# Shaping a nanobody against a bacterial pleckstrin homology domain

The target is a bacterial pleckstrin homology domain-containing protein from Bacillales, and the sequence used here may be one domain of it.

Target sequence: MNLIASQPYYQVQREVSEGQQKRSVSDRRIDLYHDRITTHRREFLLTHVFDISYRRIGGGIGLLYLHTSIGVFSYTVNTDPKPFIALFKSMPTDSGRQGEGSS

Starting nanobody (VHH): EVQLVESGGGLVQPGGSLRLSCAASGFTISSYIVAWYRQAPGKGRELVAGIDTDGEPGYADSVKGRFTISRDNAKNTLYLQMNSLRPEDTAVYYCAAIDEGRTPTRRTYHWGQGTLVTVSS

Folding the sequences together gives this model.
């Protein structure tokens, strides 16, 4: 199973220790395969991911949203996800669909 | 009638460059998601790069930094500039136009005939 592309994200964990809440994990990725998208904790069949959208917050940070059959999942990104989203939109709904699709 | 015709393939040495063209007729390419796929011998067809209807390009990690997808709306033509070619880039390259239809879950692909790229010393 070949990885097509990755979108880095980081997870902000609130650690209430000494009255401080500051932690990020910068080495997590959303990975796109021909038939699925995987994240650190989840695996989604590609046919169950209806859309990927994003919203800029500012300061080079944004929220990427996976719109899936089991809900909407958000991921904090600090790189522009538009190229990853464009690639996702170029994916077939099933592997290797040829010619005309069905109705 | 929707038609896609690829050209520009050939034999090139490792480290070389090629530019592929895909002439479209019967539709306006700026209204479709357009993409390049490739198929190496004995393998399935894999996505190389795509451009959405807003003009945003995206690349598979295997070609990022080496290949550039672009389109010329006046010529109704999709391009793939391939630099720093490697033997593993050897494949038949296909352009595709993706019609999302009435719903996002019903995508119809229109494919060209393919153009062969061979990277070999």
């Amino acid at each position: 199973m070949n990885l097509i592309a990755s979108q880095p994200y980081y997870q902000v964990q609130r650690e209430v220790s000494e009255g401080q809440q500051k932690r990020s994990v910068s080495d997590r990725r959303i990975d796109l395969y021909h038939d699925r998208i995987t994240t650190h904790r989840r695996e989604f069949l590609l046919t169950h991911v209806f859309d990927i959208s994003y919203r800029r917050i500012g300061g080079g940070i944004g929220l990427l949203y996976l719109h899936t059959s089991i809900g909407v999942f958000s991921y904090t990104v600090n790189t522009d996800p538009k190229p990853f989203i464009a690639l996702f939109k170029s994916m077939p709904t099933d592997s290797g669909r040829q010619g005309e699709g069905s109705s | 009638e929707v038609q896609l015709v690829e050209s520009g393939g050939g034999l090139v040495q490792p480290g070389g460059s090629l530019r592929l063209s895909c002439a479209a007729s019967g539709f306006t390419i700026s209204s479709y998601i357009v993409a390049w796929y490739r198929q190496a011998p004995g393998k399935g067809r894999e996505l190389v790069a795509g451009i959405d209807t807003d003009g945003e390009p995206g690349y598979a990690d295997s070609v990022k930094g080496r290949f550039t997808i672009s389109r010329d709306n006046a010529k109704n033509t999709l391009y793939l500039q391939m630099n720093s070619l490697r033997p593993e880039d050897t494949a038949v390259y296909y352009c595709a136009a993706i019609d999302e239809g009435r719903t996002p879950t019903r995508r119809t692909y229109h494919w060209g005939q393919g153009t062969l790229v061979t990277v070999s010393s």

The site on the target comprises a helix spanning K82 to S90, the following loop from M91 to T93, and nearby L3, I4, A5, S6 and F50. Numbering is sequential along each chain, with no antibody scheme applied. All structures and outcomes here are computed predictions, and experiments might show otherwise.

Each round mutates the best nanobody so far, called the template, and is judged against it. Mutated positions always belong to the binder.

## CDR3 and the end of the target helix

Round 1 combines T105->G and Y109->H in CDR3. T105 only grazes target T93, while Y109 rests on target P92 and hydrogen bonds to the backbone of S90 and M91. The variant is predicted to bind better and becomes the template. H109 keeps the S90 bond and P92 packing, G105 lightly touches target F50 and T93, and binder R107 gains a backbone hydrogen bond to T93. A more flexible loop or a smaller ring may help CDR3 settle, but neither mutation can be credited alone.

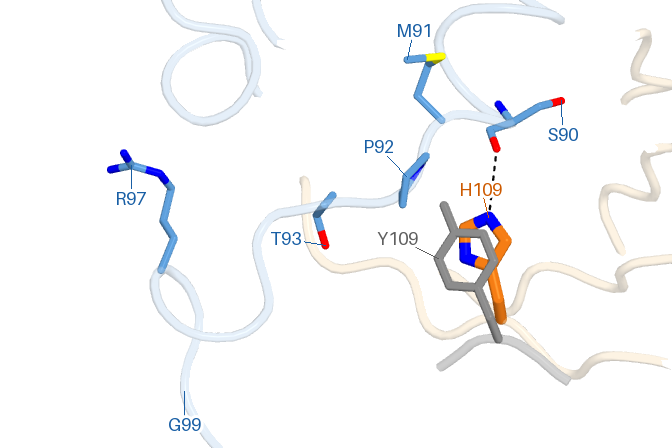
Y109->H near target S90, M91, P92 and T93, with the old side chain gray, the new one orange and target residues blue. Dashes in these pictures mark polar contacts in a single prediction; the text goes by what most predictions agree on, which may be fewer bonds.

Round 2 pairs Y59->F in CDR2 with R107->K. Y59 brushes target I4, A5 and L87. R107 hydrogen bonds to the backbone of target K89 and M91 and lies against K89 and T93. Predicted binding is reduced, so the template stands. K107 retains the K89 bond and the T93 contacts but loses the M91 bond and K89 packing. Lysine's amine may bridge backbone carbonyls less well than arginine's broad guanidinium group, although this round does not separate the mutations.

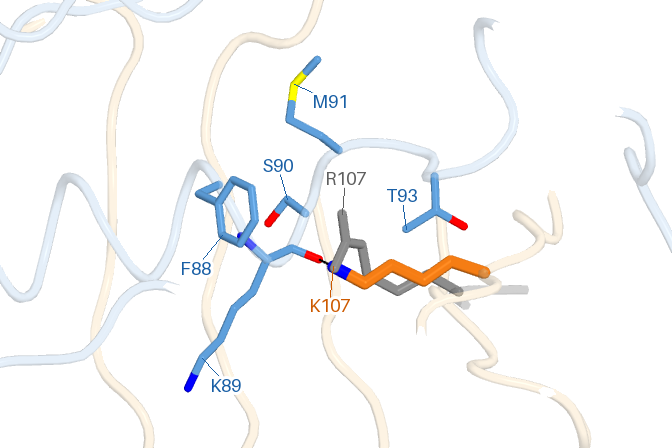
R107->K beside target F88, K89, M91 and T93.

## CDR1 and CDR2 along the helix

Round 3 makes I33->W in CDR1, where isoleucine sits against target K89 and S90. The mutation is predicted to be severely damaging, and no reliable binding arrangement emerges. The indole ring is probably too large for the space beside the helix.

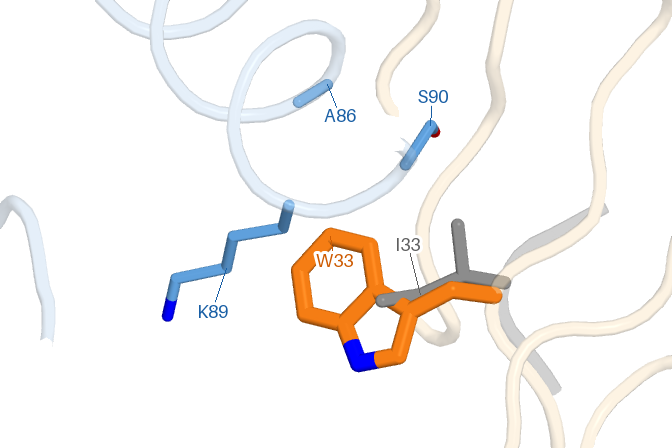
I33->W beside target A86, K89 and S90.

In round 4, D52->E lengthens a CDR2 side chain that rests on target A86. The modelled interaction gets weaker. E52 leaves A86 to pack against target K89 and form a salt bridge with it. An exposed charge pair competes with water, and this one may not repay the loss of aspartate's compact fit.

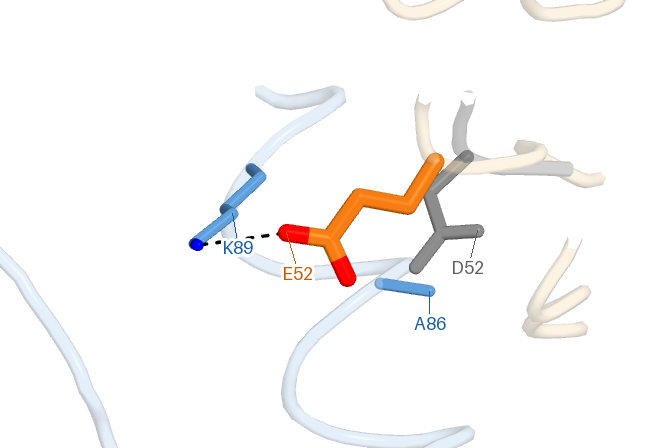
D52->E with target A86 and K89.

Round 5 introduces G58->Y and H109->Y. G58 in CDR2 barely meets target P83, A86 and L87, while H109 bonds to the backbone of target S90 and contacts P92. The pair is computed to be highly unfavorable, and the nanobody cannot be placed with confidence. Since the starting design accommodates Y109, crowding at position 58 is a plausible cause, though it is not isolated here.

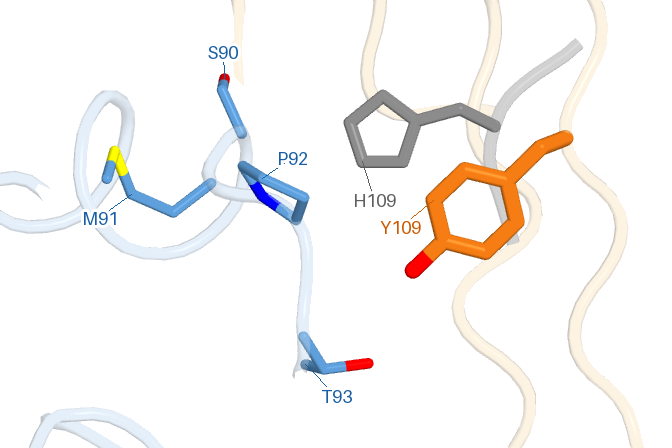
H109->Y, overlaid on the template's pose, with target S90 through T93.

## CDR3 and the target backbone

Round 6 tests R107->Q, replacing the arginine that hydrogen bonds with target K89, M91 and T93. This variant is predicted to bind far worse, with no dependable structure for the complex. Glutamine can donate hydrogen bonds, but it is shorter and uncharged, so it probably cannot span the same backbone groups.

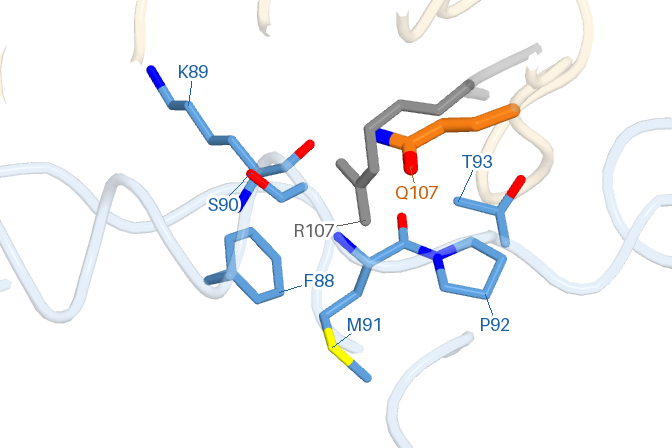
R107->Q, overlaid on the template's pose, with target F88 through T93.

Round 7 applies H109->D to the ring that lies on target P92 and bonds to S90. Predicted binding is greatly reduced, and the binding geometry becomes uncertain. Histidine and tyrosine both offer a ring to the proline and a hydrogen bond donor to the backbone. Aspartate offers neither, which may explain the loss.

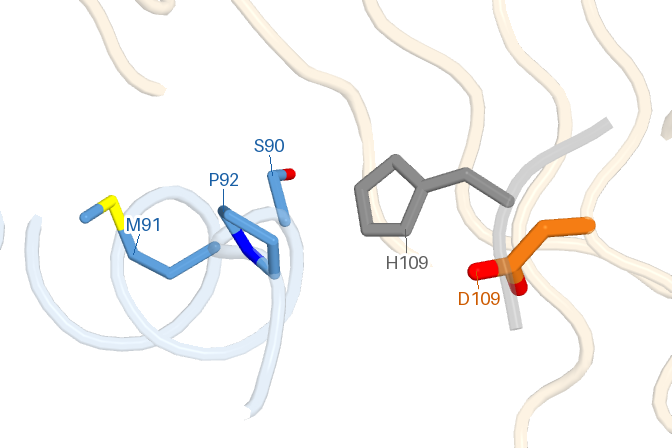
H109->D, overlaid on the template's pose, with target S90, M91 and P92.

## The helix face and its flanks

Round 8 makes E56->N in CDR2. The glutamate contacts target K82, P83 and A86 and lies near the similarly charged D80. The mutation is computed to be favorable and joins the template. N56 packs only against K82, so the gain plausibly comes from relieving repulsion with D80. Removing a poorly placed charge can be worth giving up some contact.

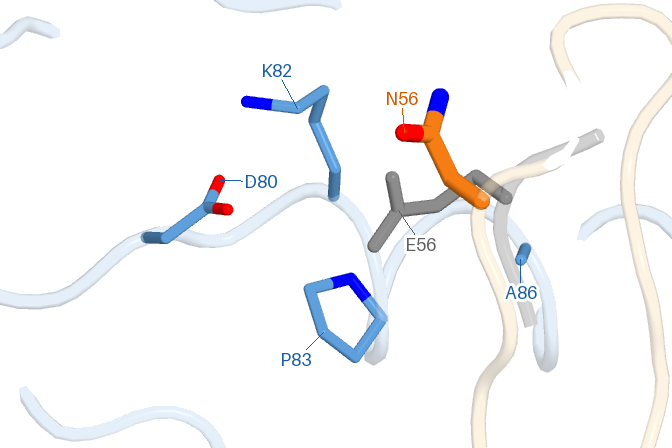
E56->N among target D80, K82, P83 and A86.

Round 9 couples G58->L with R107->T. G58 skims target P83, A86 and L87, and R107 now bonds to the backbone of target F88, K89 and M91 while also engaging T93. The modelled interaction gets much weaker, leaving no trustworthy arrangement to inspect. Leucine may crowd the helix and threonine may fall short of the target backbone, and either could account for the result.

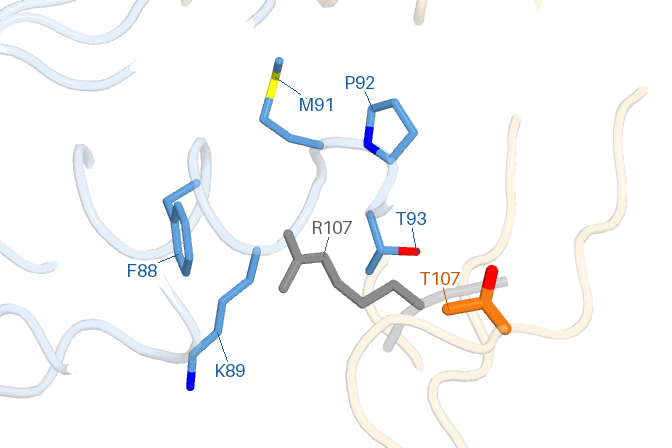
R107->T, overlaid on the template's pose, with target F88, K89, M91 and T93.

Round 10 tries I33->T at the CDR1 contact with target K89 and S90. Predicted binding is improved, and T33 is carried forward. Threonine touches the same residues, while CDR3 adjusts. Binder R107 gains a backbone-to-backbone hydrogen bond with target T93 and loses its bond to K89, and binder G105 loses a backbone bond it had acquired with target F50. Threonine keeps isoleucine's branched shape in a smaller, more polar form, which may suit this polar patch.

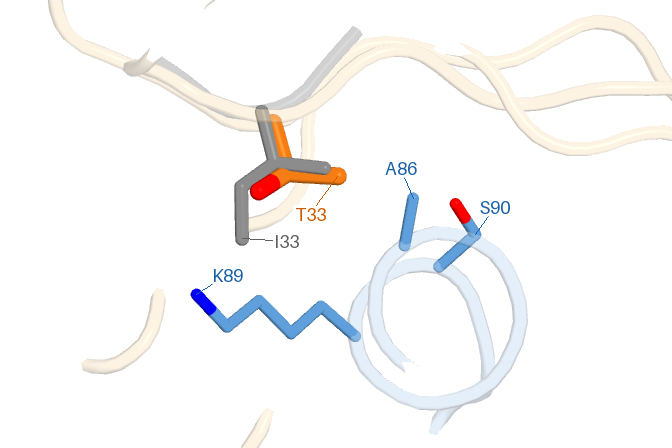
I33->T beside target A86, K89 and S90.

Round 11 moves one position along with V34->M, where valine makes only glancing contact with target S90. Predicted binding is essentially unchanged, and the template keeps valine. Methionine touches S90 just as lightly, suggesting that this side chain contributes little to the interface.

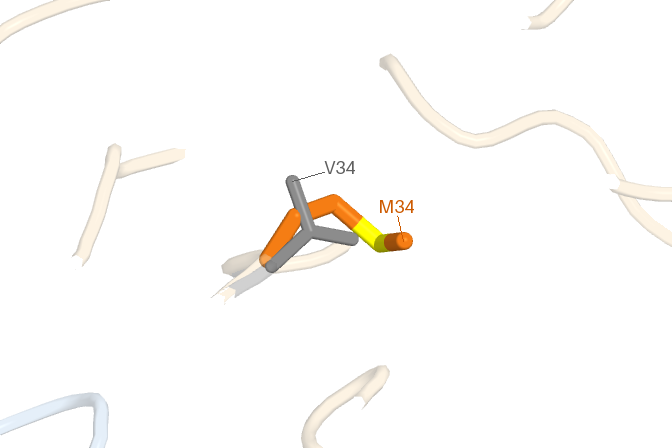
V34->M, with no target residue close enough to be drawn.

Round 12 makes Y59->F alone, at a tyrosine that now grazes target A5 and L87. The mutation is predicted to be tolerated, with no clear gain, and is not kept. Phenylalanine makes the same faint contacts, so the hydroxyl appears dispensable. This points to R107->K as the likelier cause of the loss in round 2.

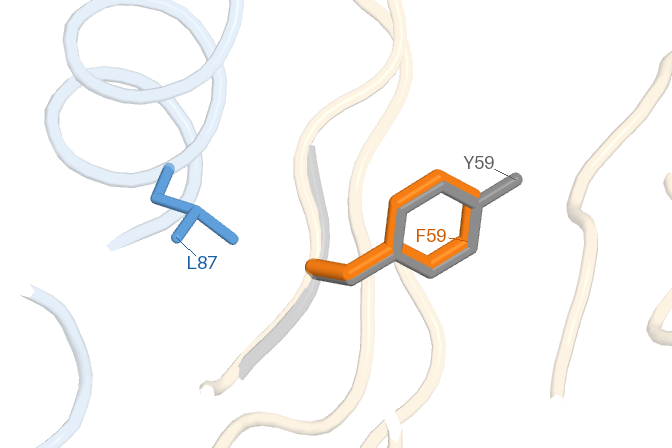
Y59->F near target L87.

Round 13 combines T33->F and G58->S. T33 lies against target K89 and S90, and G58 is just within reach of target P83, A86 and L87. The variant is predicted to bind much worse, and its placement on the target is unresolved. An aromatic ring at position 33 recalls the tryptophan of round 3, but serine at 58 could also contribute.

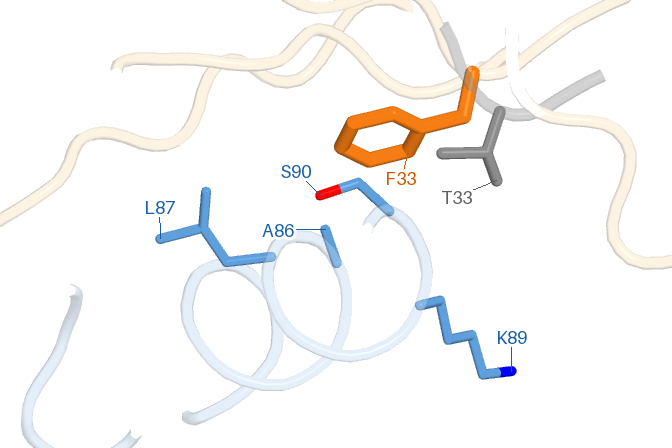
T33->F beside target A86, L87, K89 and S90.

Round 14 makes G58->L by itself, at the glycine that skims target P83, A86 and L87. It is computed to be strongly unfavorable and yields no convincing complex. Glycine probably lets CDR2 approach the helix where a side chain would collide, a reading consistent with the tyrosine and serine variants too. A residue with little contact can still be hard to replace.

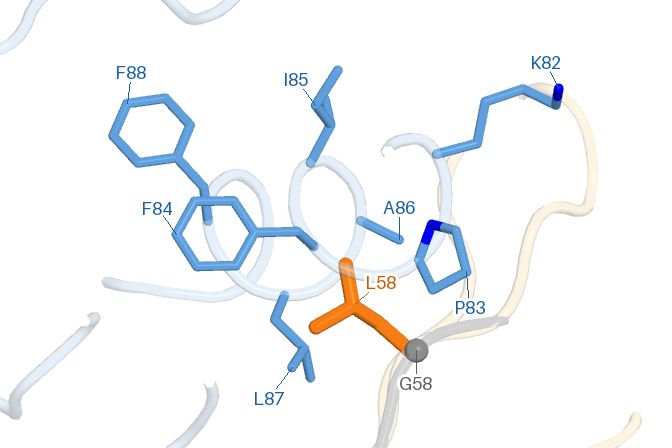
G58->L, overlaid on the template's pose, with target K82 through F88.

In round 15, Y59->I replaces the ring that brushes target A5 and L87. The modelled interaction stays about as strong, and tyrosine remains in the template. I59 grazes only L87, while binder D61 gains packing against target I4. Position 59 seems peripheral enough to accept either an aromatic or a branched side chain.

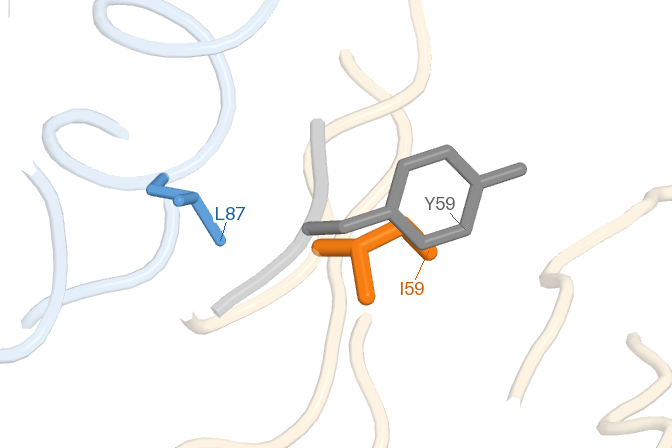
Y59->I near target L87.

Round 16 tests D52->F at the contact with target A86. The change is predicted to be very damaging. F52 packs against both A86 and K89, but the nanobody shifts on the target. Together with the glutamate variant, this suggests that a larger side chain here makes new local contacts at the expense of the overall fit.

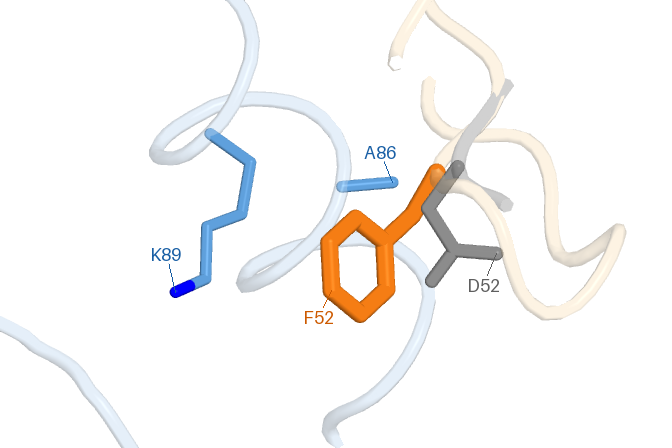
D52->F with target A86 and K89.

## CDR3 around the target loop

Round 17 introduces T108->R at a residue with no persistent target contact. Predicted binding is about the same, so the template is retained. Arginine finds no steady partner either, probably because this position faces away from the surface its neighbors engage.

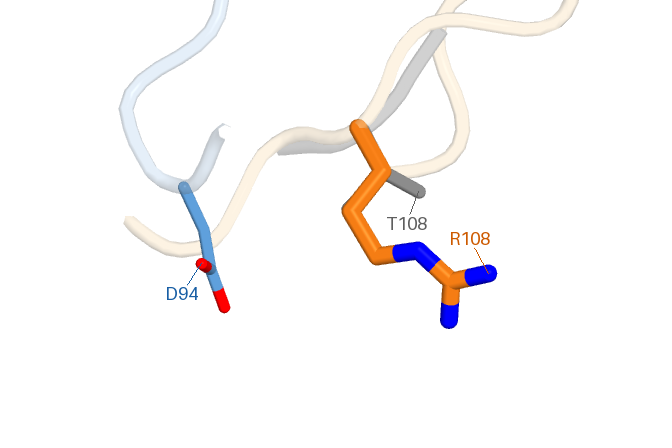
T108->R near target D94.

Round 18 makes I98->N, where isoleucine leans on target S90. The mutation is predicted to be tolerated but offers no clear advantage and is not adopted. N98 replaces that packing with a hydrogen bond to the backbone of target K89, apparently a roughly even exchange.

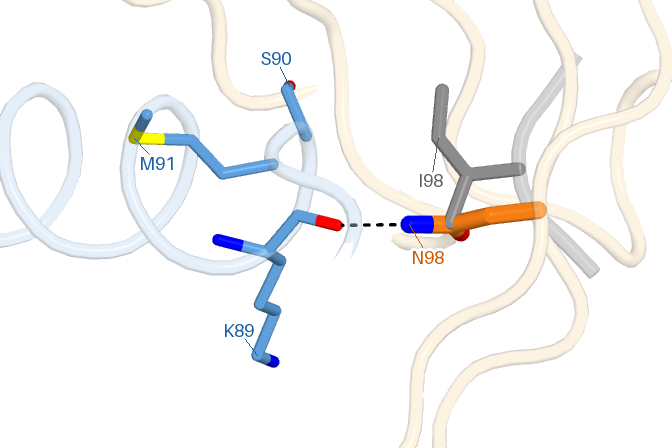
I98->N beside target K89, S90 and M91.

## The whole interface

The best design is the template from round 10, carrying I33->T, E56->N, T105->G and Y109->H. It is predicted to bind far better than the starting nanobody, and its interface is modelled with confidence.

Final nanobody: EVQLVESGGGLVQPGGSLRLSCAASGFTISSYTVAWYRQAPGKGRELVAGIDTDGNPGYADSVKGRFTISRDNAKNTLYLQMNSLRPEDTAVYYCAAIDEGRTPGRRTHHWGQGTLVTVSS

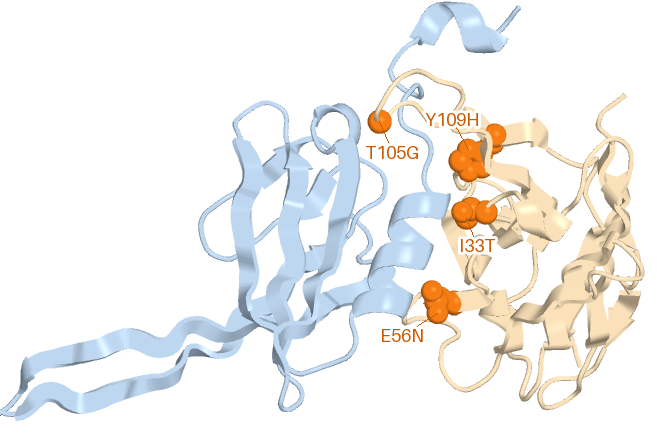
The final complex, with the target pale blue, the binder pale orange and the side chains that differ from the start as orange spheres.

The predictions favor a binder that hydrogen bonds to the target backbone where the helix gives way to a loop. Binder position 107 is best served by arginine, which reaches the backbone of target F88 and M91 and lies along K89 and T93. Position 109 suits a ring that can donate a hydrogen bond, with histidine engaging target S90 and P92, accompanied by glycine at binder position 105. The framework also contributes, though it is never varied here: Y37 bonds to target S90, L47 covers target L87, S90 and M91, and D61 pairs its backbone with that of target I4.

Along the helix, the predictions favor compact binder residues: threonine at 33, aspartate at 52, glycine at 58, and neutral asparagine at 56, near target D80. Positions 34, 59, 98 and 108 accept the substitutions tried. The features to avoid are added bulk at 33, 52 or 58, negative charge at 56 or 109, and shorter replacements for the arginine at 107.